Nanobody design against an archaeal eL8/eL30/eS12/Gadd45-domain protein

Begin with one lysine on a helix of the target. In the starting model, a binder aspartate forms a salt bridge with it, while a binder arginine sits close by with the same charge. The target is the ribosomal protein eL8/eL30/eS12/Gadd45 domain-containing protein from Archaea, and the binder is a nanobody. Every structure and binding effect described here is computed; none has been measured.

Target sequence: MEAKTETVAKIKKLIEDEKIVLGTNVTLKELKKGNLSKVYLSSNVPASVKEDIEHYAKIADVEVVVTQLTNEDFGVICKKSFLISVSGQKK

Starting nanobody: QVQLQESGGGLVQPGGSLRLSCAASGTIIGKSVLGWYRQAPGKERELVASIFLRGGTDYAESVEGRFTISRDNVKNTLYLQMNSLKPEDTAMYYCRDLVSDSWGQGTQVTVSS

Folding the sequences together gives this model.
């Protein structure tokens, strides 16, 4: 697991640079297209979602990081009113 | 509108301690994600301590074991207890509400022998 402080700093930087996608469906879509360099998972990501992400990430040779952030923490630091279990770093 | 005001900085000798405070208005500290950043001369701001929605905390490796982030939800105030200070801790220290992206004006910490 990656430390919460390092993850927060990276996510805020990615948001500032417009280099992040938010949400499971969007992240899977961009991952399948080969548009991502890394995927972040919340600590409480559903197992089925984690398995799907890991499957396509392995095919695409993309690192998957399980963070110590809950989907609630992710939602608020990304300024969303919804929970975020999956986010992706754009190439 | 979120407003953050740091205080408690100063000049201290190596090995000394300081406690920084960040008084907040327009946000509820107990319902936000907050952090302390620092910026040394010629360097970018770096996040050194974080406190999360459920009260969990985390630290940059350079300060772990020496710094403690905490909050007082009654006073709506964030704290950074800084112990065993080193010259490399010299920086302007800022609190940030990581939900609203609001920053305080900063408080200077200078550690000199």
């Amino acid at each position: 697991m990656e430390a919460k402080t390092e993850t927060v700093a990276k996510i805020k930087k990615l948001i500032e640079d417009e280099k992040i996608v938010l949400g499971t469906n969007v992240t899977l879509k961009e991952l399948k297209k080969g548009n991502l360099s890394k995927v972040y998972l919340s600590s409480n990501v559903p197992a089925s979602v984690k398995e799907d992400i890991e499957h396509y990430a392995k095919i695409a040779d993309v690192e998957v990081v399980v963070t110590q952030l809950t989907n609630e923490d992710f939602g608020v630091i990304c300024k969303k009113s919804f929970l975020i279990s999956v986010s992706g770093q754009k190439k | 509108q979120v407003q953050l005001q740091e205080s408690g900085g100063g000049l201290v000798q190596p090995g000394g301690s300081l406690r920084l405070s960040c008084a907040a208005s327009g946000t509820i500290i107990g319902k936000s994600v907050l952090g302390w950043y620092r910026q040394a001369p010629g360097k970018e701001r770096e996040l050194v301590a974080s406190i999360f929605l459920r009260g969990g905390t985390d630290y940059a490796e350079s300060v772990e074991g020496r710094f403690t982030i905490s909050r007082d939800n009654v006073k709506n105030t964030l704290y950074l207890q800084m112990n065993s200070l080193k010259p490399e801790d010299t920086a302007m220290y800022y609190c940030r509400d990581l939900v609203s992206d609001s920053w305080g004006q900063g408080t200077q910490v200078t550690v000199s022998s």

That lysine is the target's K12, and its partners are the binder's D101 and R96, both in CDR3. Numbering runs sequentially along each chain, so it differs from antibody schemes. Around K12, the target offers a nonpolar strip (V8, A9, V76, I77) edged by charges: K4, E16, E72, D73, K79 and K80. The binder covers the strip with V33 from CDR1, L47 from the framework, F52 and L53 from CDR2, and L98 and V99 from CDR3. S50 and D58 hydrogen-bond around T5, and R54 pairs with E72. This starting nanobody is the first reference. Each mutant is compared with the current reference and replaces it only if it is predicted to be better.

Mutant 1. The mutation is L53H, in CDR2. The binder's L53 lies against the target's E72, D73 and V76, and its backbone hydrogen-bonds to D73. Predicted affinity falls sharply, and the reference stays. The model finds no reliable placement for H53. A likely reason is that histidine is more polar than leucine and covers V76 less well.

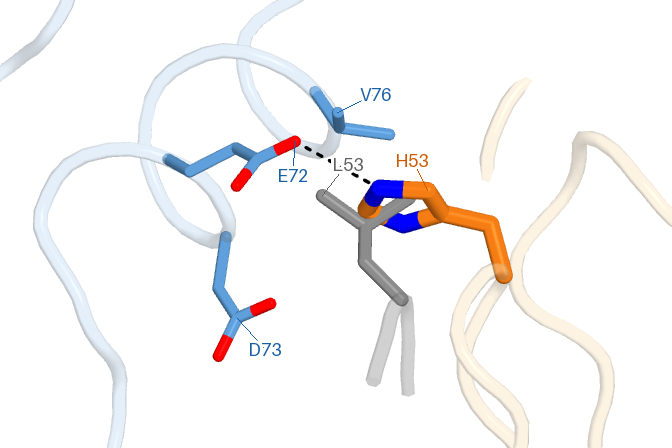
Close-up of L53H, with the old side chain in gray, the new one in orange and target residues E72, D73 and V76 in blue. These views use one predicted model apiece and draw its polar contacts as dashes; the text counts only contacts that most of the models share.

Mutant 2. D101E lengthens a CDR3 acid without changing its charge. D101 makes salt bridges with the target's K12 and K79 and also rests against K79. The mutant comes out far behind in the prediction, so the reference is kept. No dependable pose emerges for E101. Since the charge is the same, the extra length is the probable problem.

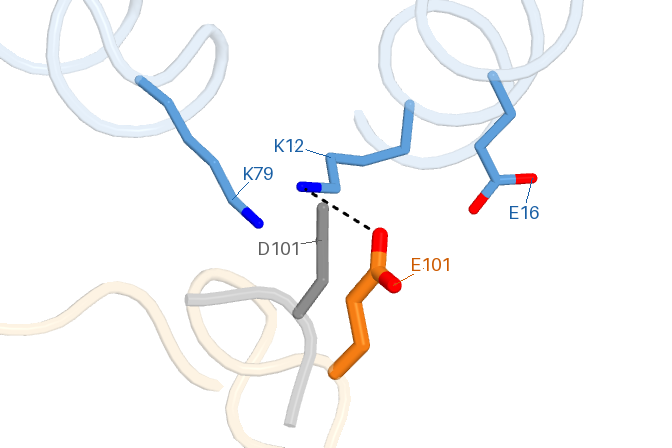
Close-up of D101E with target residues K12, E16 and K79.

Mutant 3. F52K puts a charged chain in the middle of CDR2, where F52 covers the target's K4, V8, L69 and D73. The modelled interface deteriorates badly, and the reference is unchanged. K52 has no trustworthy position. Lysine probably gives up nonpolar cover over V8 and L69 while adding a positive charge near K4.

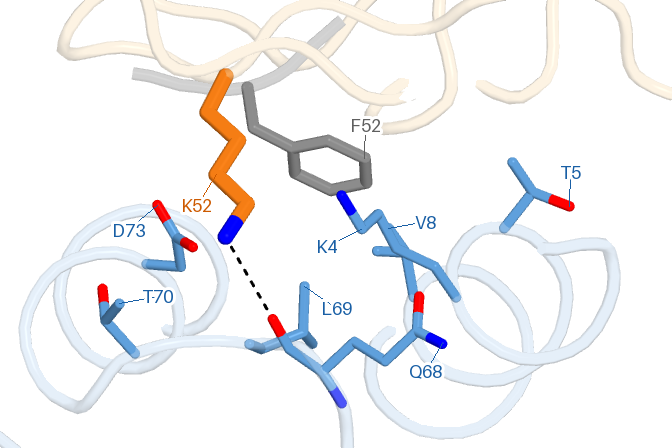
Close-up of F52K with target residues K4, T5, V8, Q68, L69, T70 and D73.

Mutant 4. S50Y replaces a small CDR2 residue whose side chain hydrogen-bonds to the target's T5. Predicted affinity is much lower, and the reference stands. Y50 cannot be placed with confidence. Tyrosine is far larger than serine, so crowding is a reasonable inference.

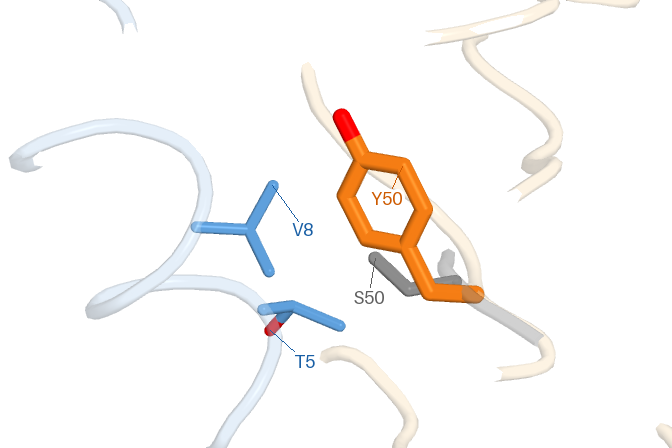
Close-up of S50Y with target residues T5 and V8.

Mutant 5. R96V removes the CDR3 arginine that pairs with the target's E16 but sits near the like-charged K12. Predicted affinity is essentially unchanged, and the reference is retained. V96 has no lasting contact with the target. F52 gains Q68, while S50 loses its bond to T5, D58 its bond to the K4 backbone, and L98 its packing on K12. Perhaps losing the attraction to E16 is offset by relief from K12.

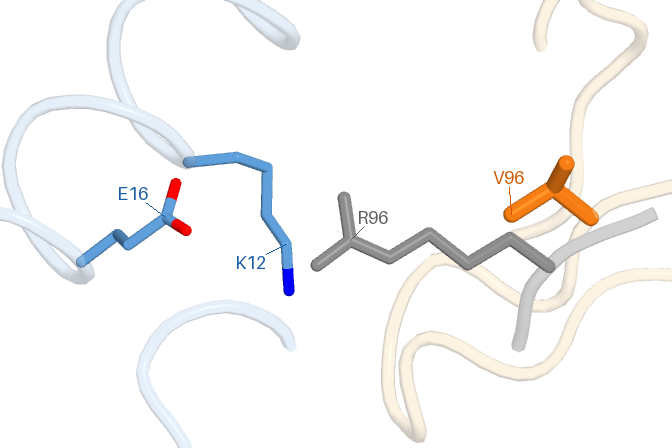
Close-up of R96V with target residues K12 and E16.

Mutant 6. Two CDR2 mutations arrive together, L53W and Y59I. L53 covers E72, D73 and V76 on the target, whereas Y59 only grazes T5. The modelled interface deteriorates severely, leaving the reference in place. Neither new side chain is placed reliably. Tryptophan's bulk may be too much at position 53, but the pair cannot be separated.

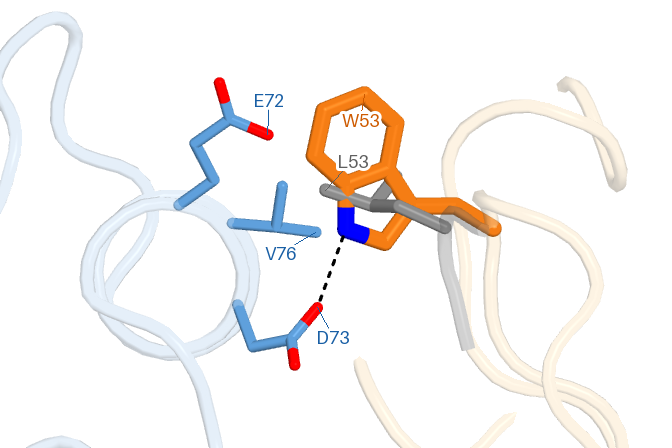
Close-up of L53W with target residues E72, D73 and V76.

Mutant 7. S50N again alters the serine that hydrogen-bonds to T5. Predicted affinity is lower, clearly though not drastically, and the reference holds. N50 now rests against the target's V8 instead of bonding to T5, and D58 loses hydrogen bonds to K4 and T5. A larger polar group against nonpolar V8 looks like a poor exchange.

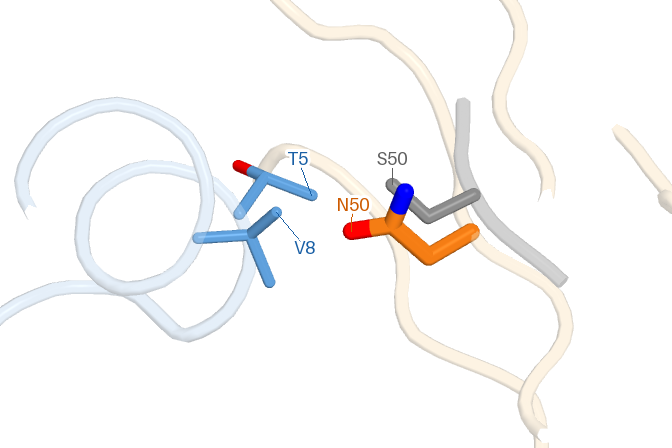
Close-up of S50N with target residues T5 and V8.

Mutant 8. L53I and D101Y change CDR2 and CDR3 at once. L53 covers E72, D73 and V76; D101 holds K12 and K79 through salt bridges. The mutant falls far behind in the prediction, and the reference remains. Neither replacement has a convincing pose. Tyrosine lacks the negative charge that pairs with the two lysines, a plausible cause, though isoleucine's share is unknown.

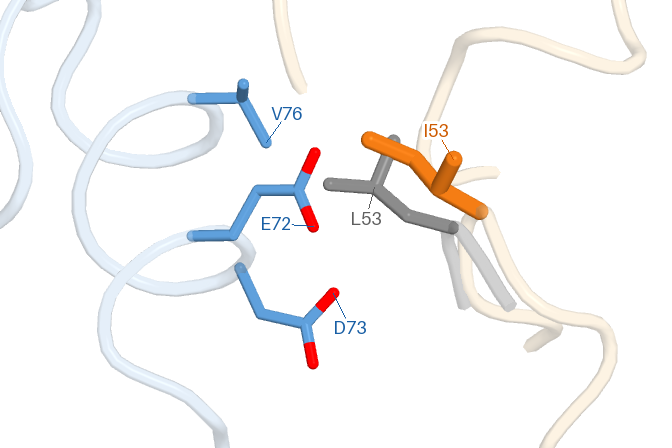
Close-up of L53I, laid onto the earlier design's pose, with target residues E72, D73 and V76.

Mutant 9. V33A and S50G both trim side chains. V33, in CDR1, rests on the target's I77, and S50 bonds to T5. Predicted affinity drops steeply, so the reference is not replaced. Neither position is modelled with confidence. Alanine offers less nonpolar surface and glycine has no hydroxyl; either loss, or both, could matter.

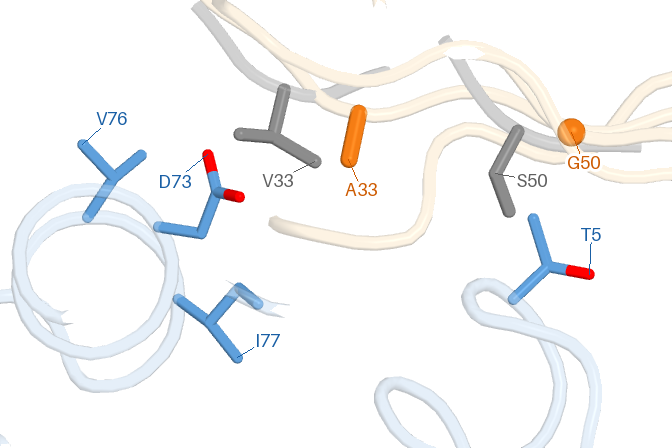
Close-up of V33A and S50G with target residues T5, D73, V76 and I77.

Mutant 10. V33D places an acid where V33 meets I77. The modelled interface deteriorates greatly, and the reference is untouched. D33 has no secure placement. The likely reason is simple: a charged group is a poor partner for a nonpolar isoleucine.

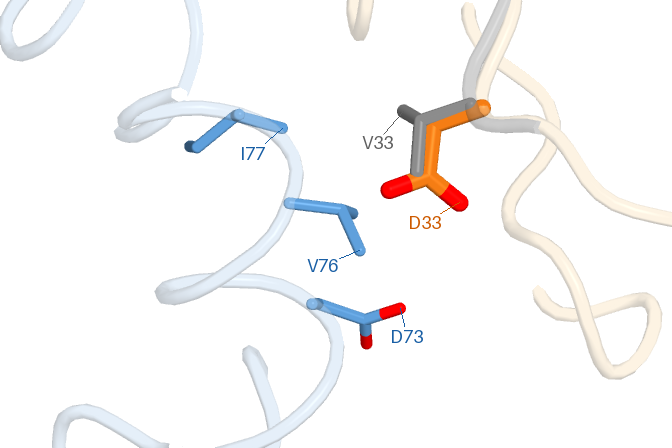
Close-up of V33D, laid onto the earlier design's pose, with target residues D73, V76 and I77.

Mutant 11. Y59E acts at the CDR2 position that only grazes the target's T5. Predicted affinity rises, and this mutant becomes the reference. E59 still makes only slight contact with T5. Next door, D58 gains a side-chain hydrogen bond to T5, while E61 comes near the like-charged E6. The D58 bond may help, but contacts at position 59 itself do not explain the gain.

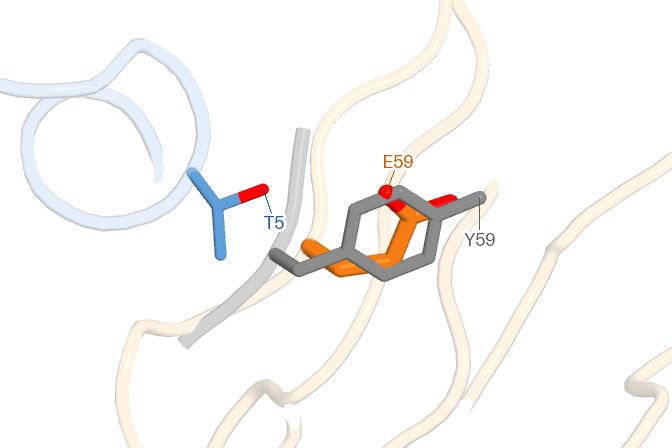
Close-up of Y59E with target residue T5.

Mutant 12. I28N in CDR1 and G56R in CDR2 are added to the Y59E reference. Neither original residue has a steady contact with the target. The prediction barely separates mutant from reference, and the reference is kept. N28 remains free, while R56 hydrogen-bonds to Q68 and lies against it. F52 loses K4, which may offset the new contacts.

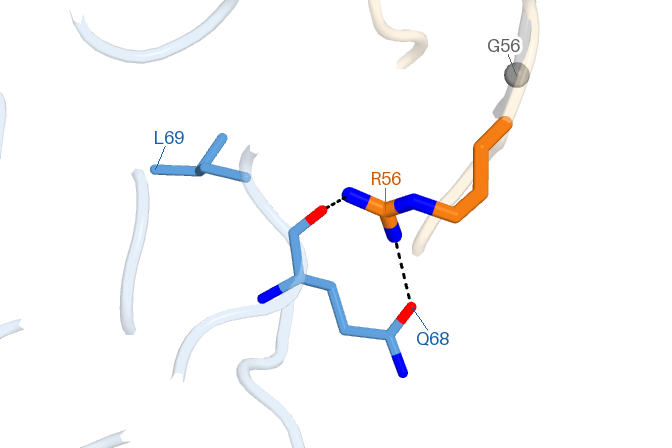
Close-up of G56R with target residues Q68 and L69.

Mutant 13. S32T in CDR1 and V99E in CDR3 come as a pair. S32 has no steady contact; V99 rests on the target's V76. The mutant comes out ahead in the prediction and is the new reference, now carrying Y59E, S32T and V99E. T32 lightly meets V76, E99 keeps its packing there, and V33 gains V76, although L53 loses D73. Fuller cover of V76 may contribute, but the two mutations cannot be credited separately.

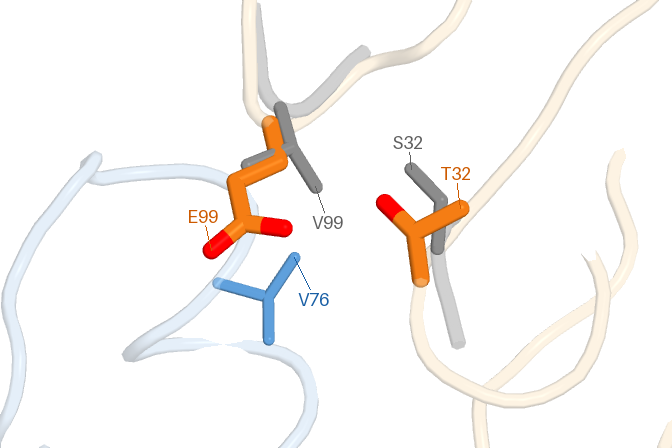
Close-up of V99E and S32T with target residue V76.

Mutant 14. F52Y and G56R are both in CDR2. F52 covers K4, V8, L69 and D73, while G56 just brushes K4. Predicted affinity stays about level, and the reference does not change. Y52 keeps all its neighbours except K4, and R56 again engages Q68. S50 and D58 each lose a hydrogen bond, and L47 loses A9. Gains at Q68 may be cancelling these losses.

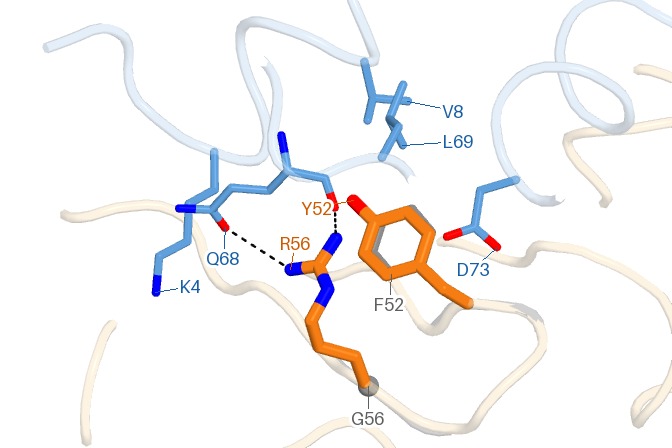
Close-up of F52Y and G56R with target residues K4, V8, Q68, L69 and D73.

Mutant 15. E99H changes the CDR3 residue resting on V76. The modelled interface improves, and the mutant becomes the reference, with Y59E, S32T and histidine at position 99. The H99 side chain hydrogen-bonds to the V76 backbone and packs on V76, K79 and K80. D58 loses its bond to the K4 backbone. The wider contact made by H99 probably outweighs that loss.

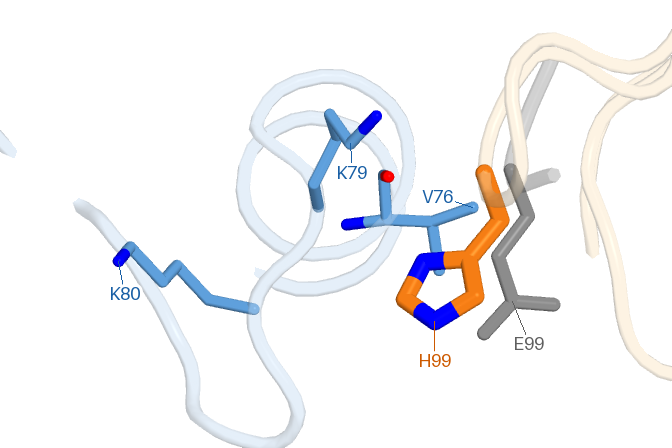
Close-up of E99H with target residues V76, K79 and K80.

Mutant 16. R96Q and H99Y alter CDR3 together. R96 pairs with E16 near K12; H99 bonds to the V76 backbone and covers V76, K79 and K80. Predicted affinity falls a long way, and the reference stays. Q96 only skims K12, and Y99 keeps V76 and K79 but not K80 or the hydrogen bond. V33 also loses I77. The missing polar contacts may explain the drop, with blame shared in unknown proportion.

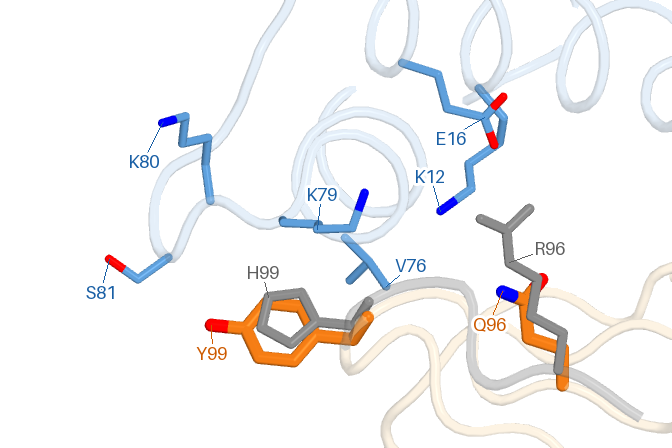
Close-up of H99Y and R96Q with target residues K12, E16, V76, K79, K80 and S81.

Mutant 17. H99V tests position 99 alone, taking away the histidine that bonds to the V76 backbone and covers V76, K79 and K80. The mutant comes out far behind in the prediction, and the reference is retained. V99 reaches only V76, and V33 loses D73 and V76. Valine's side chain cannot hydrogen-bond, which probably accounts for part of the fall.

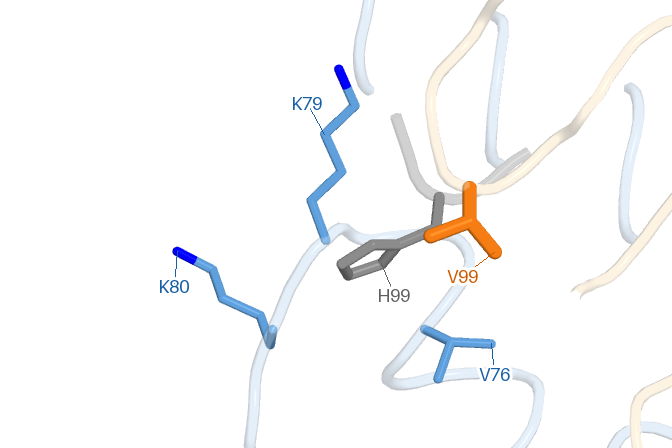
Close-up of H99V with target residues V76, K79 and K80.

Mutant 18. F52Y is now tried alone, at the residue covering K4, V8, L69 and D73. Predicted affinity falls plainly, and the reference survives. Y52 loses K4, and the hydrogen bonds from S50 and D58 to T5 weaken in number. The added hydroxyl makes tyrosine more polar, which may suit this largely nonpolar contact less well.

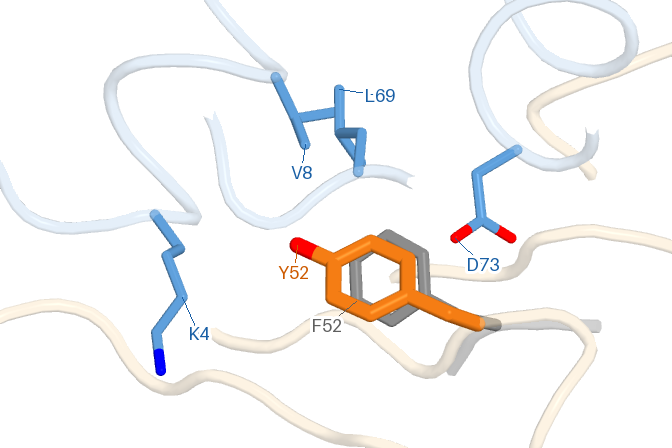
Close-up of F52Y with target residues K4, V8, L69 and D73.

The best design overall is therefore mutant 15, which carries S32T, Y59E and V99H relative to the start. It is predicted to be far better than the starting nanobody, and its modelled interface is confident.

Final nanobody: QVQLQESGGGLVQPGGSLRLSCAASGTIIGKTVLGWYRQAPGKERELVASIFLRGGTDEAESVEGRFTISRDNVKNTLYLQMNSLKPEDTAMYYCRDLHSDSWGQGTQVTVSS

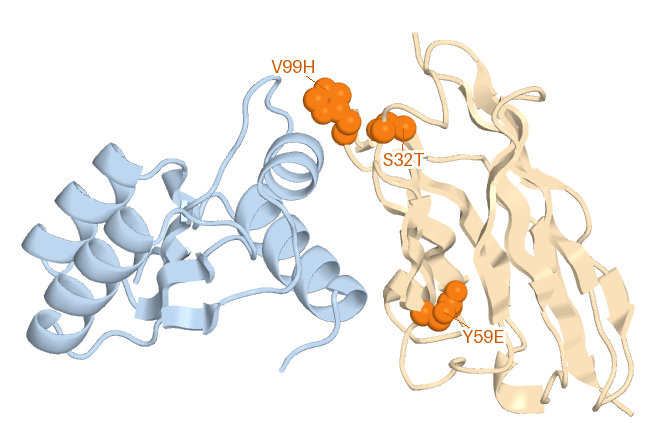
The whole final complex, with the target in pale blue, the binder in pale orange and the side chains that differ from the start as orange spheres.

What does this target want from a binder? The predictions favor nonpolar side chains over the V8, V76 and I77 strip. At position 52, phenylalanine is favored: lysine is much worse, and tyrosine alone is worse, though level when paired with G56R. Leucine suits position 53, where histidine fails alone and tryptophan and isoleucine fail in pairs. Valine suits position 33; aspartate fails there alone, and alanine fails alongside S50G.

Polar positions need the right size as well as the right chemistry. Position 50 favors small serine, which can bond to T5, over asparagine or tyrosine. Position 101 favors aspartate, facing K12 and K79, over the longer glutamate. At position 99, histidine is favored over valine and glutamate because, it seems, it combines packing with a hydrogen bond to the V76 backbone. Glutamate at position 59 is favored over tyrosine, for reasons the contacts leave open.

Some positions remain unsettled. R96 can become valine at little predicted cost in the starting design, while its change to glutamine was seen only beside H99Y. Arginine at position 56 reaches Q68 without a predicted net gain in either pair. The main things to avoid are charge against the nonpolar strip, bulk at position 50, and loss of the acid facing K12 and K79.